Antibody Fv design against a transposase InsO family protein

The binder covered a largely nonpolar surface of a Paracoccaceae transposase InsO family protein, made up of one face of a helix, neighboring strands and a loop near the end of the sequence shown. All structures and binding effects here came from computation, not measurement.

Target sequence: MVLPDGPNQRWSLDFVSDALTDGRRFRILAVVDDFSRENLVLVADTSLSGHRVARELDKVTAERGMPKTIVSDNVLCAE

Starting Fv: VH: QVQLQQPGAELVKPGASVKLSCKASGYVFTVSIMHWVKQRPGRGLEWIGRIFPYPGQTAYNEKFKSKATLTVDKPSSTAYMALSSLTSADSAVYYCARTDIFEPDENLYWGQGTTLTVSS VL: QAVVTQESALTTSPGETVTLTCRSSTGAVTTSNYANWVQEKPDHLFTGLIGGTSYRIPGVPARFSGSLIGDKAALTITGGQTEDEAIYFCALRYSSTWVFGGGTKLTVL

Modelled complex:
């Protein structure tokens, strides 16, 4: 995929799973602007719900505006 | 519990357009993907396209790019598929189906389908 | 466009194990194709069974499992039941698009 030529063209959304030392699972939501490489969202939670993801996306789009494209391995059973 | 509510039937005339609806509940609409699928007898299932409400991003099967337009209304949690220049080949059952962006195992939930009949 | 191929029909008996396959015209099916399996029962009743190759959707009976076998995606029904008589579709993802197979009619006698 061709890299974007400016900010707010393409954001990468990724989920990273891992475990705490006590065995509990957690996930990290990372949203990165593919042009600037800036971490727009970086949050960790043991229960990263759809409500939480929606709030984080609402927050960052209110601050930065809407990107043209969001890409993710999970975005379509994930893209 | 996820629910996708579609009208049971639509009857339209050739040459017209129609806008099929899919009202979602039981999940966070804006961070899930809505797919549309066509079923004709003897032709199996055809994936038409999908829409991710954030930012309204769509992808289409090339076969349907000039036929179908996918939109959403976020406040009402409703997805729409507009079909244009209808012919008898568009008579089919049309399904909406939802996938999650978080886990592969929270997969497709299907609506009951809308039977579209294109007839004079 | 890729073609996804399934057995047109299979017959099994109650209590037996049956495996349905899903082949891609573009090459071996991998986890990057996110194979999905969907059951159609009479009156256009569609139920998702398996997503992402092997992930059983909540509420789906444990006798249904998904896997990759050789170059194909597979749906295995272990200890099939008469109520499993249905048409089973697979879908494979190619980049941002999906292609359905033609469906396998499973008869349980």
């Amino acid at each position: 995929m061709v890299l974007p030529d400016g900010p707010n063209q393409r954001w990468s959304l990724d989920f990273v799973s891992d475990a705490l030392t006590d065995g509990r699972r957690f996930r990290i939501l990372a949203v990165v602007d593919d042009f600037s490489r800036e971490n727009l969202v970086l949050v960790a939670d043991t229960s990263l719900s759809g409500h939480r993801v929606a709030r984080e996306l609402d927050k960052v789009t209110a601050e930065r505006g809407m990107p043209k494209t969001i890409v993710s391995d999970n975005v379509l059973c994930a893209e | 519990q996820v629910q996708l509510q579609q009208p049971g039937a639509e009857l339209v005339k050739p040459g017209a357009s129609v806008k099929l609806s899919c009202k979602a509940s039981g999940y966070v609409f804006t961070v899930s993907i809505m797919h549309w699928v066509k079923q004709r007898p003897g032709r199996g299932l055809e994936w038409i396209g999908r829409i991710f409400p954030y930012p309204g991003q769509t992808a289409y099967n090339e076969k349907f790019k000039s036929k179908a337009t996918l939109t959403v209304d976020k406040p009402s949690s409703t997805a729409y598929m507009a079909l244009s220049s209808l012919t008898s080949a568009d008579s089919a059952v049309y399904y909406c189906a939802r996938t999650d962006i978080f886990e592969p195992d929270e997969n497709l939930y299907w609506g009951q389908g809308t039977t579209l009949t294109v007839s004079s | 466009q890729a073609v996804v191929t399934q057995e047109s029909a299979l017959t099994t008996s109650p209590g037996e194990t049956v495996t349905l396959t899903c082949r891609s015209s573009t090459g071996a099916v991998t986890t990057s194709n996110y194979a999905n399996w969907v059951q159609e029962k009479p009156d256009h009743l569609f139920t998702g069974l398996i997503g992402g190759t092997s992930y059983r959707i909540p509420g789906v009976p444990a006798r249904f499992s998904g896997s990759l076998i050789g170059d194909k995606a597979a749906l295995t029904i272990t200890g099939g039941q008469t109520e499993d008589e249905a048409i089973y579709f697979c879908a494979l993802r190619y980049s941002s698009t999906w292609v359905f197979g033609g469906g396998t009619k499973l008869t349980v006698l």

HC and LC mark the binder's heavy and light chains, each numbered sequentially. At the start, CDR-H1 and CDR-H3 met the target helix near Gly50, CDR-H2 reached from target Leu57 to Ile70, and both chains gathered around target Leu76. This design served as the first lead.

The first candidate, HC Ile101Tyr with HC Phe102Asp, was predicted to bind worse. In CDR-H3, Ile101 had rested against target Val75, and Phe102 against target Phe15, Gly50 and Val53. The variant could not be placed reliably. A carboxylate on that nonpolar patch was a plausible cause, though the larger tyrosine may have contributed.

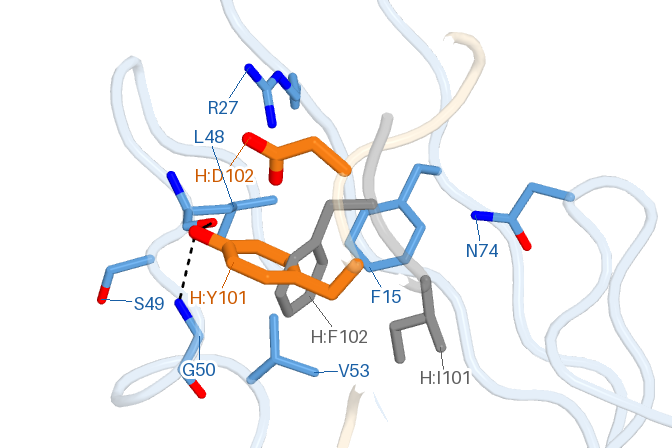
HC Ile101Tyr and HC Phe102Asp near target Phe15, Gly50 and Val53, with old side chains gray, new ones orange and target residues blue. Here and below, any dashes link polar atoms that lie close in one sampled model; the description keeps to bonds found in a majority of the models.

HC Glu103Met with HC Asn107Ser left predicted binding about the same. Methionine gave up the salt bridge from Glu103 to target Arg27, position 107 stayed clear of the target, and HC Phe52 gained contact with target Leu76. The salt bridge appeared dispensable, as solvent-exposed ones often are.

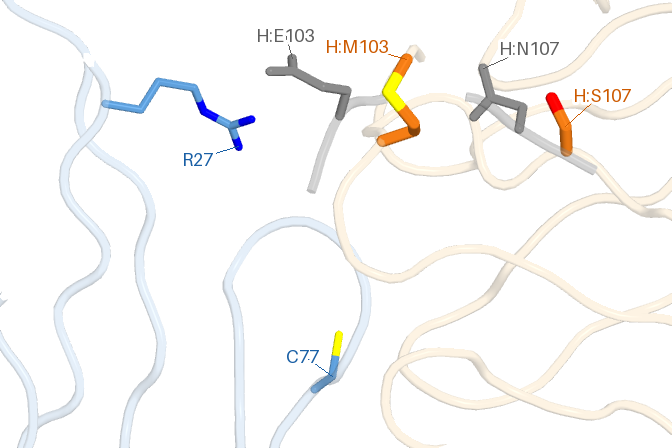
HC Glu103Met and HC Asn107Ser with target Arg27 and Cys77.

Pairing HC Pro104Ser with LC Arg93Tyr also made little predicted difference. Position 104 had no lasting contact either way, and tyrosine lost the arginine's glancing contacts with target Asp73, Leu76 and Cys77. HC Tyr54 added hydrogen bonds and HC Phe102 reached target Ser49, without a net benefit.

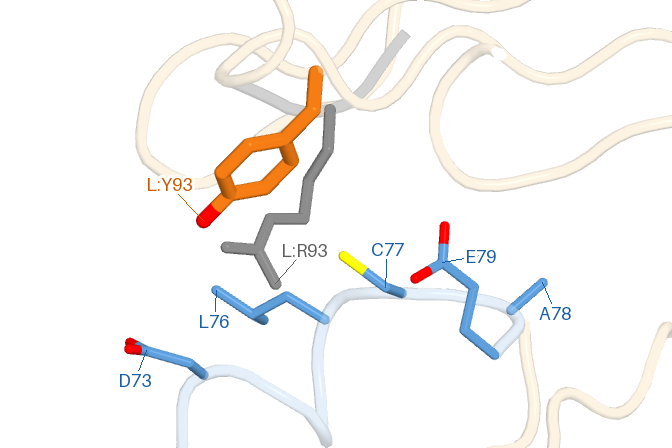
LC Arg93Tyr near target Asp73, Leu76 and Cys77.

HC Val31Tyr with LC Trp98Met was predicted to bind worse. Val31 of CDR-H1 had fitted against target Gly50, Val53 and Ala54, and Trp98 of CDR-L3 against target Leu76. No dependable arrangement emerged. Glycine and alanine let a partner approach a helix closely, so tyrosine may have been too bulky, but the lost tryptophan could also have mattered.

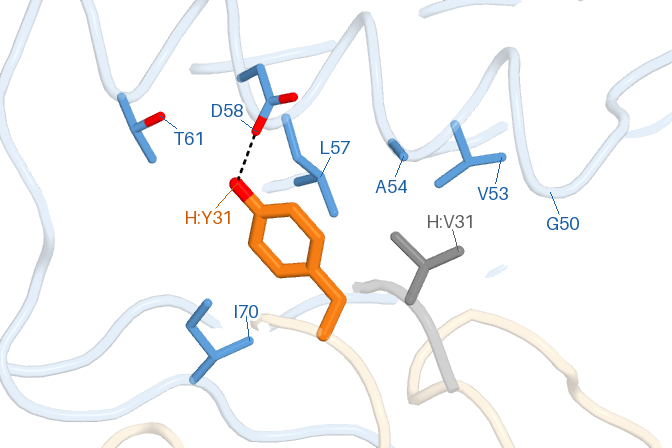
HC Val31Tyr near target Gly50, Val53 and Ala54.

Combined with HC Phe102Tyr, HC Val31Tyr again gave worse predicted binding. Both original residues had touched target Gly50 and Val53, and the variant's position was uncertain. The repeat cast suspicion on bulk at 31, although a hydroxyl beside target Phe15 might also have been costly.

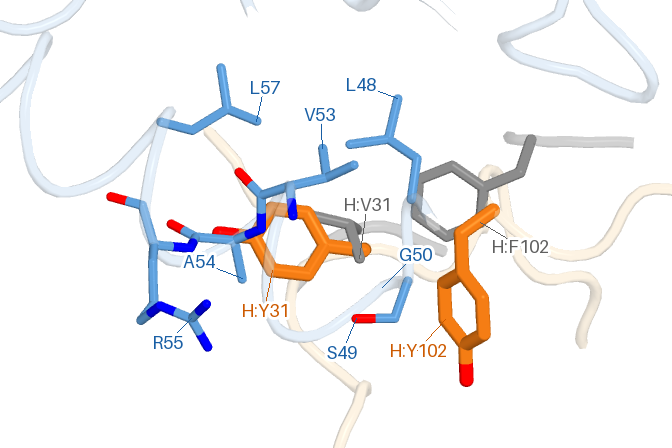
HC Phe102Tyr and HC Val31Tyr, laid onto the earlier design's pose, near target Gly50, Val53 and Ala54.

Predicted binding was worse for HC Ile33Phe with LC Trp98Met. Both substitutions replaced side chains that had bordered target Leu76, and no trustworthy complex resulted. A rigid ring in place of the CDR-H1 isoleucine may have fitted poorly, but the two effects could not be separated.

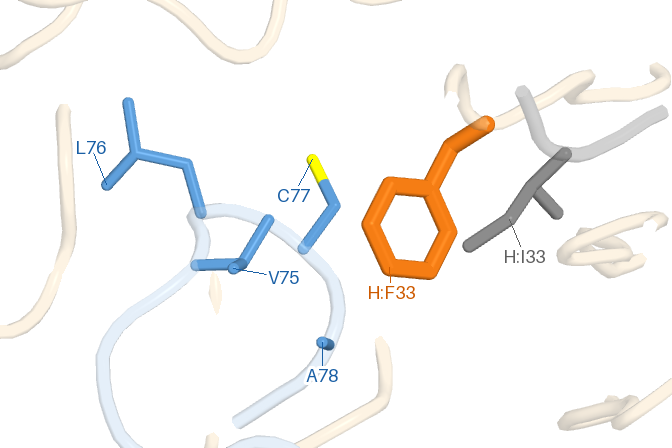
HC Ile33Phe beside target Val75 and Leu76.

HC Phe52Tyr with LC Arg93Lys was predicted to bind worse. Phe52 of CDR-H2 had lain against target Ile70 and Val75, while Arg93 had only grazed the target loop. The variant's placement was unresolved. Since position 93 had already accepted tyrosine, a hydroxyl among the nonpolar neighbors of 52 was the likelier problem.

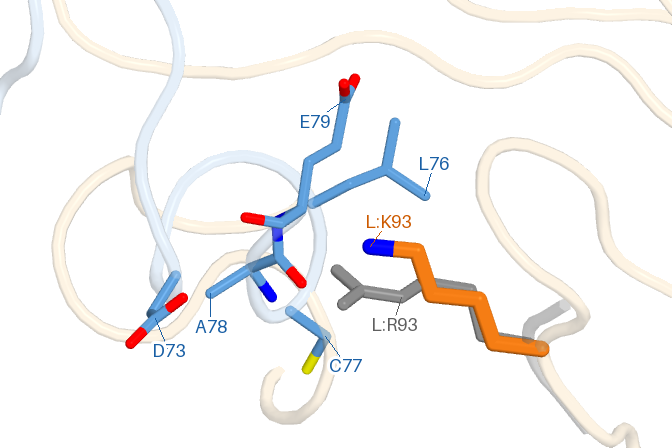
LC Arg93Lys, laid onto the earlier design's pose, near target Asp73, Leu76 and Cys77.

For HC Val28Phe with HC Phe52Ile, the prediction was worse binding. Val28 of CDR-H1 had touched target Gly50 and His51, and the variant found no convincing fit. Phenylalanine could have crowded the helix, or isoleucine could have lacked the reach to span target Ile70 and Val75.

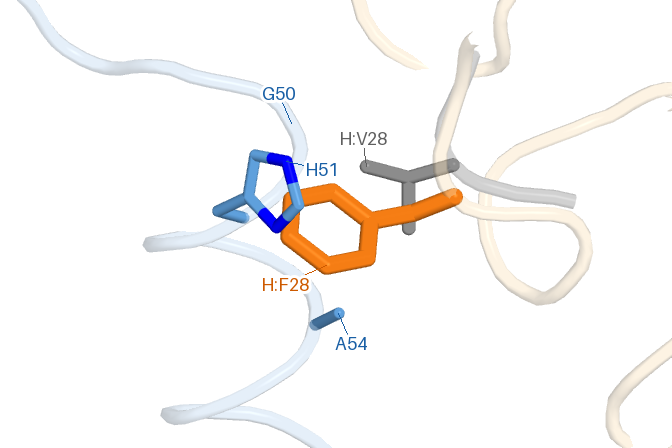
HC Val28Phe, laid onto the earlier design's pose, near target Gly50, His51 and Ala54.

HC Pro55Ile with LC Ser96Thr was predicted to bind far better. In CDR-H2, proline had touched target Met66 and Ile70, whereas isoleucine lay along Pro67, Thr69 and Ile70. Threonine in CDR-L3 brushed target Cys77, Ala78 and Glu79, where serine had brushed only Glu79. HC Tyr54 gained hydrogen bonds to target Thr61 and the Leu57 backbone, while HC Val31 lost target Val53.

The branched isoleucine may have covered the strand better, though neither substitution was tested alone. The tyrosine's new bonds had also appeared with HC Pro104Ser and LC Arg93Tyr, so they were unlikely to explain the gain by themselves. This candidate became the current lead.

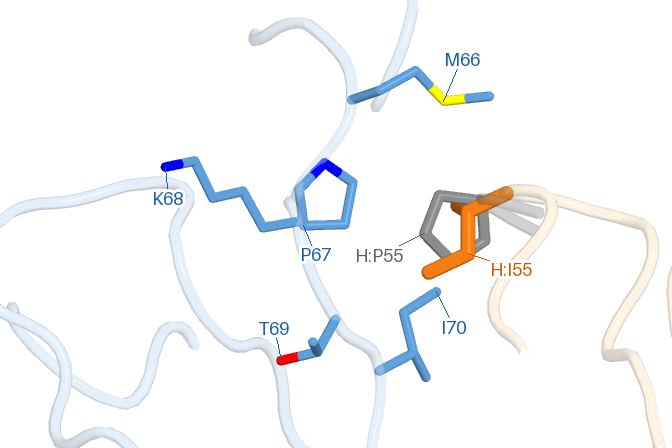
HC Pro55Ile near target Met66, Pro67, Thr69 and Ile70.

Against that lead, HC Tyr54Met with HC Ala59Ile was predicted to bind far worse. Tyr54 had nestled among target Leu57, Asp58, Thr61 and Met66, hydrogen bonding to the Asp58 and Thr61 side chains and the Leu57 and Asp58 backbone. Ala59 had made no regular contact. The variant could not be positioned with confidence, plausibly because methionine offered neither ring nor hydroxyl.

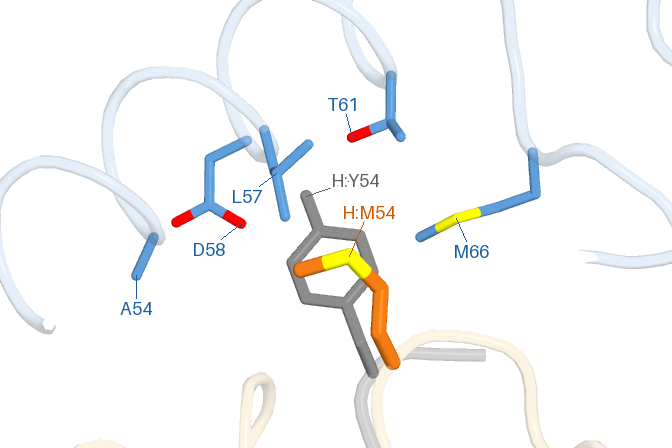
HC Tyr54Met among target Leu57, Asp58, Thr61 and Met66.

HC Ile33Tyr with HC Glu103Ser made predicted binding worse. Tyrosine kept the contact Ile33 had with target Val75, and serine dropped a faint one with target Arg27. The binder shifted, separating HC Arg50 from target Cys77 and HC Gln57 from target Thr69. Because Glu103 had seemed expendable, the ring at 33 was the stronger suspect.

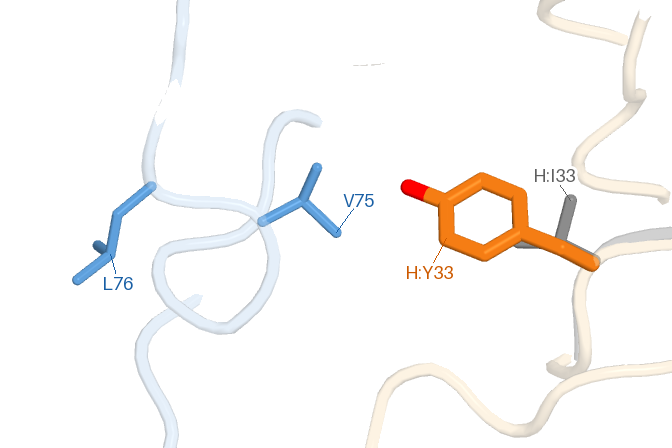
HC Ile33Tyr beside target Val75 and Leu76.

Far worse binding was predicted for HC Arg50Asp with HC Tyr54Lys. Arg50 of CDR-H2 had touched target Cys77, and Tyr54 had held the helix; the variant had no reliable placement. Lysine might in principle pair with target Asp58, but it probably could not replace the ring's packing. The charge reversal at 50 may have added to the loss.

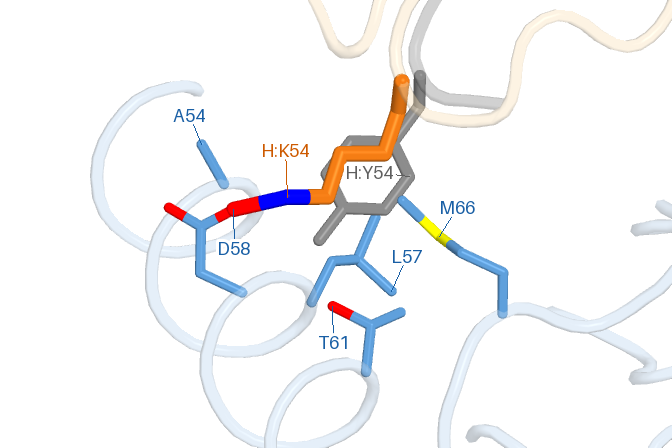
HC Tyr54Lys near target Leu57, Asp58, Thr61 and Met66.

HC Tyr54Gly with HC Phe102Glu was likewise predicted to bind far worse. Phe102 had covered target Leu13, Phe15 and Val53, with its backbone hydrogen bonded to target Arg27. No credible complex formed in the prediction, consistent with removing both aromatic side chains and bringing a charge to a nonpolar patch.

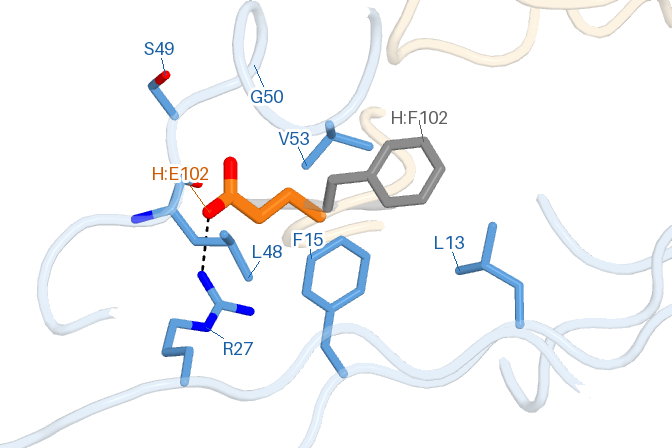
HC Phe102Glu near target Leu13, Phe15, Arg27 and Val53.

The candidate with HC Glu106Gln and LC Trp98Met was predicted to bind better and became the current lead. Neither position touched the target consistently before or after, although HC Val31 regained target Val53. The contacts did not explain the gain; neutralizing a CDR-H3 charge may have helped indirectly. Trp98 had already left target Leu76 in the preceding lead, which may explain why methionine was acceptable here.

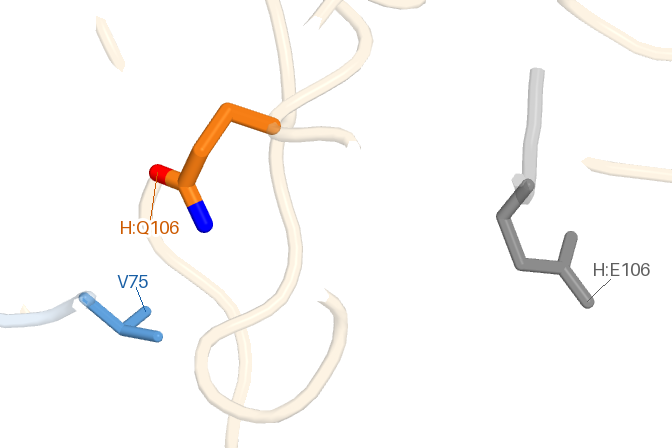
HC Glu106Gln near target Val75, with the old binder laid onto the new pose.

HC Ile33Asp with HC Met34Ile was predicted to bind worse. Ile33 had been seated against target Leu76, but aspartate only skimmed Val75 and Leu76. Position 34 stayed out of contact. The short, charged side chain probably covered this nonpolar pair poorly.

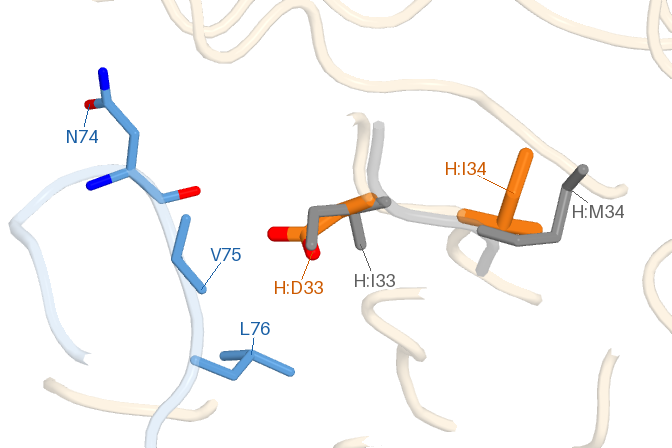
HC Ile33Asp and HC Met34Ile near target Asn74, Val75 and Leu76.

With HC Ile33Glu and LC Arg93Ser, predicted binding was essentially unchanged. Glutamate preserved the contact with target Leu76, serine lost slight contacts with target Val75 and Cys77, and HC Gln106 reached target Val75. Glutamate's extra methylene may have supplied the packing that aspartate lacked, suggesting that reach and shape mattered more than charge at 33.

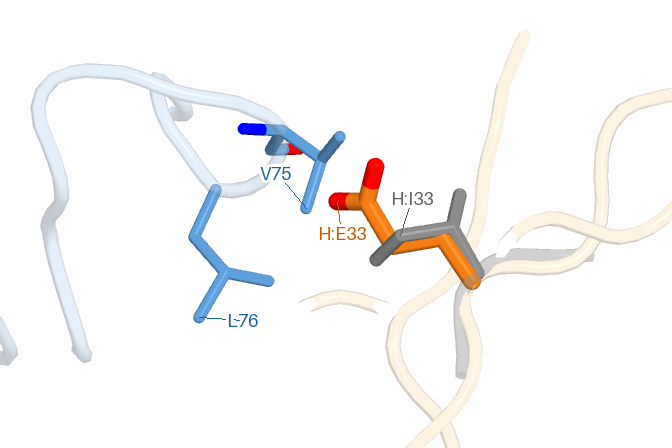
HC Ile33Glu beside target Val75 and Leu76.

HC Met34Ile with HC Arg50Met was predicted to bind better, and both substitutions were kept. Arg50 had hydrogen bonded to the backbone of target Cys77, whereas methionine settled against target Leu76. Position 34 again made no direct contact. Nonpolar cover for the leucine was a reasonable explanation, though an indirect effect of Ile34 remained possible.

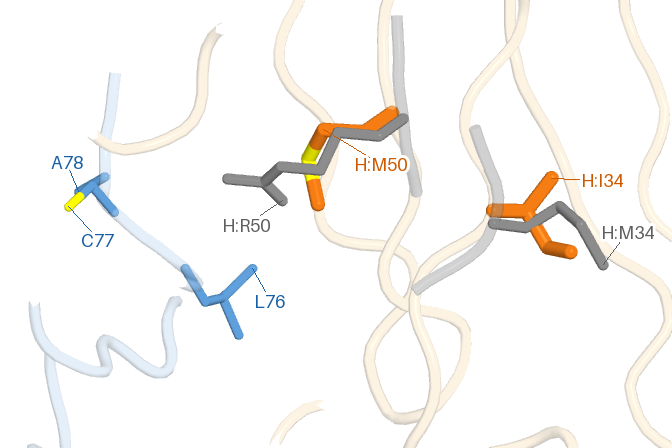
HC Arg50Met and HC Met34Ile near target Leu76, Cys77 and Ala78.

That candidate was the best overall, carrying HC Met34Ile, Arg50Met, Pro55Ile and Glu106Gln together with LC Ser96Thr and Trp98Met. It was predicted to bind far better than the starting design, with moderate confidence in the modelled interface.

Final Fv: VH: QVQLQQPGAELVKPGASVKLSCKASGYVFTVSIIHWVKQRPGRGLEWIGMIFPYIGQTAYNEKFKSKATLTVDKPSSTAYMALSSLTSADSAVYYCARTDIFEPDQNLYWGQGTTLTVSS VL: QAVVTQESALTTSPGETVTLTCRSSTGAVTTSNYANWVQEKPDHLFTGLIGGTSYRIPGVPARFSGSLIGDKAALTITGGQTEDEAIYFCALRYSTTMVFGGGTKLTVL

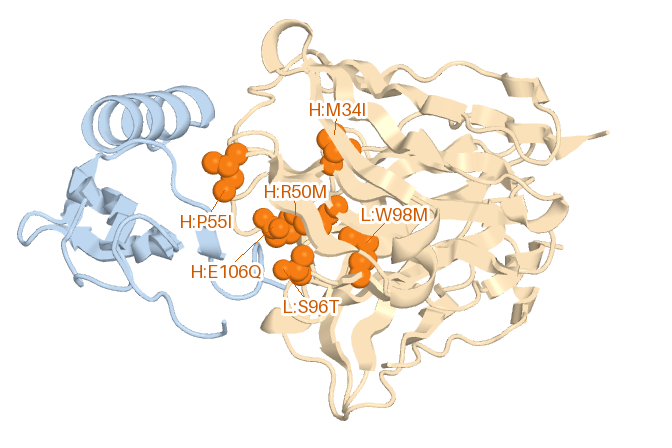
The final complex, with the target pale blue, the binder pale orange and side chains that differ from the start as orange spheres.

The predictions favored keeping an aromatic residue at each end of the target helix. HC Tyr54 combined packing on target Leu57 and Met66 with hydrogen bonds to Asp58 and Thr61, and HC Phe102 covered target Phe15, Gly50 and Val53. Every candidate that replaced either was predicted to bind worse, although each carried a second substitution. Compact valines at HC 28 and 31 suited the helix face around target Gly50.

Along target Thr69 and Ile70, the favored arrangement was a branched nonpolar residue at HC 55, with HC Gln57 hydrogen bonded to the Ile70 backbone. Target Val75 and Leu76 were best served by a nonpolar cluster of HC Ile33, Met50, Phe52 and Ile101, with LC Thr96 hydrogen bonded to the adjacent Cys77 backbone. HC 103 and LC 93 appeared more permissive. The predictions argued against rings at HC 28, 31 and 33, aspartate at 33, acidic residues at 102, and replacing Phe52 or Tyr54.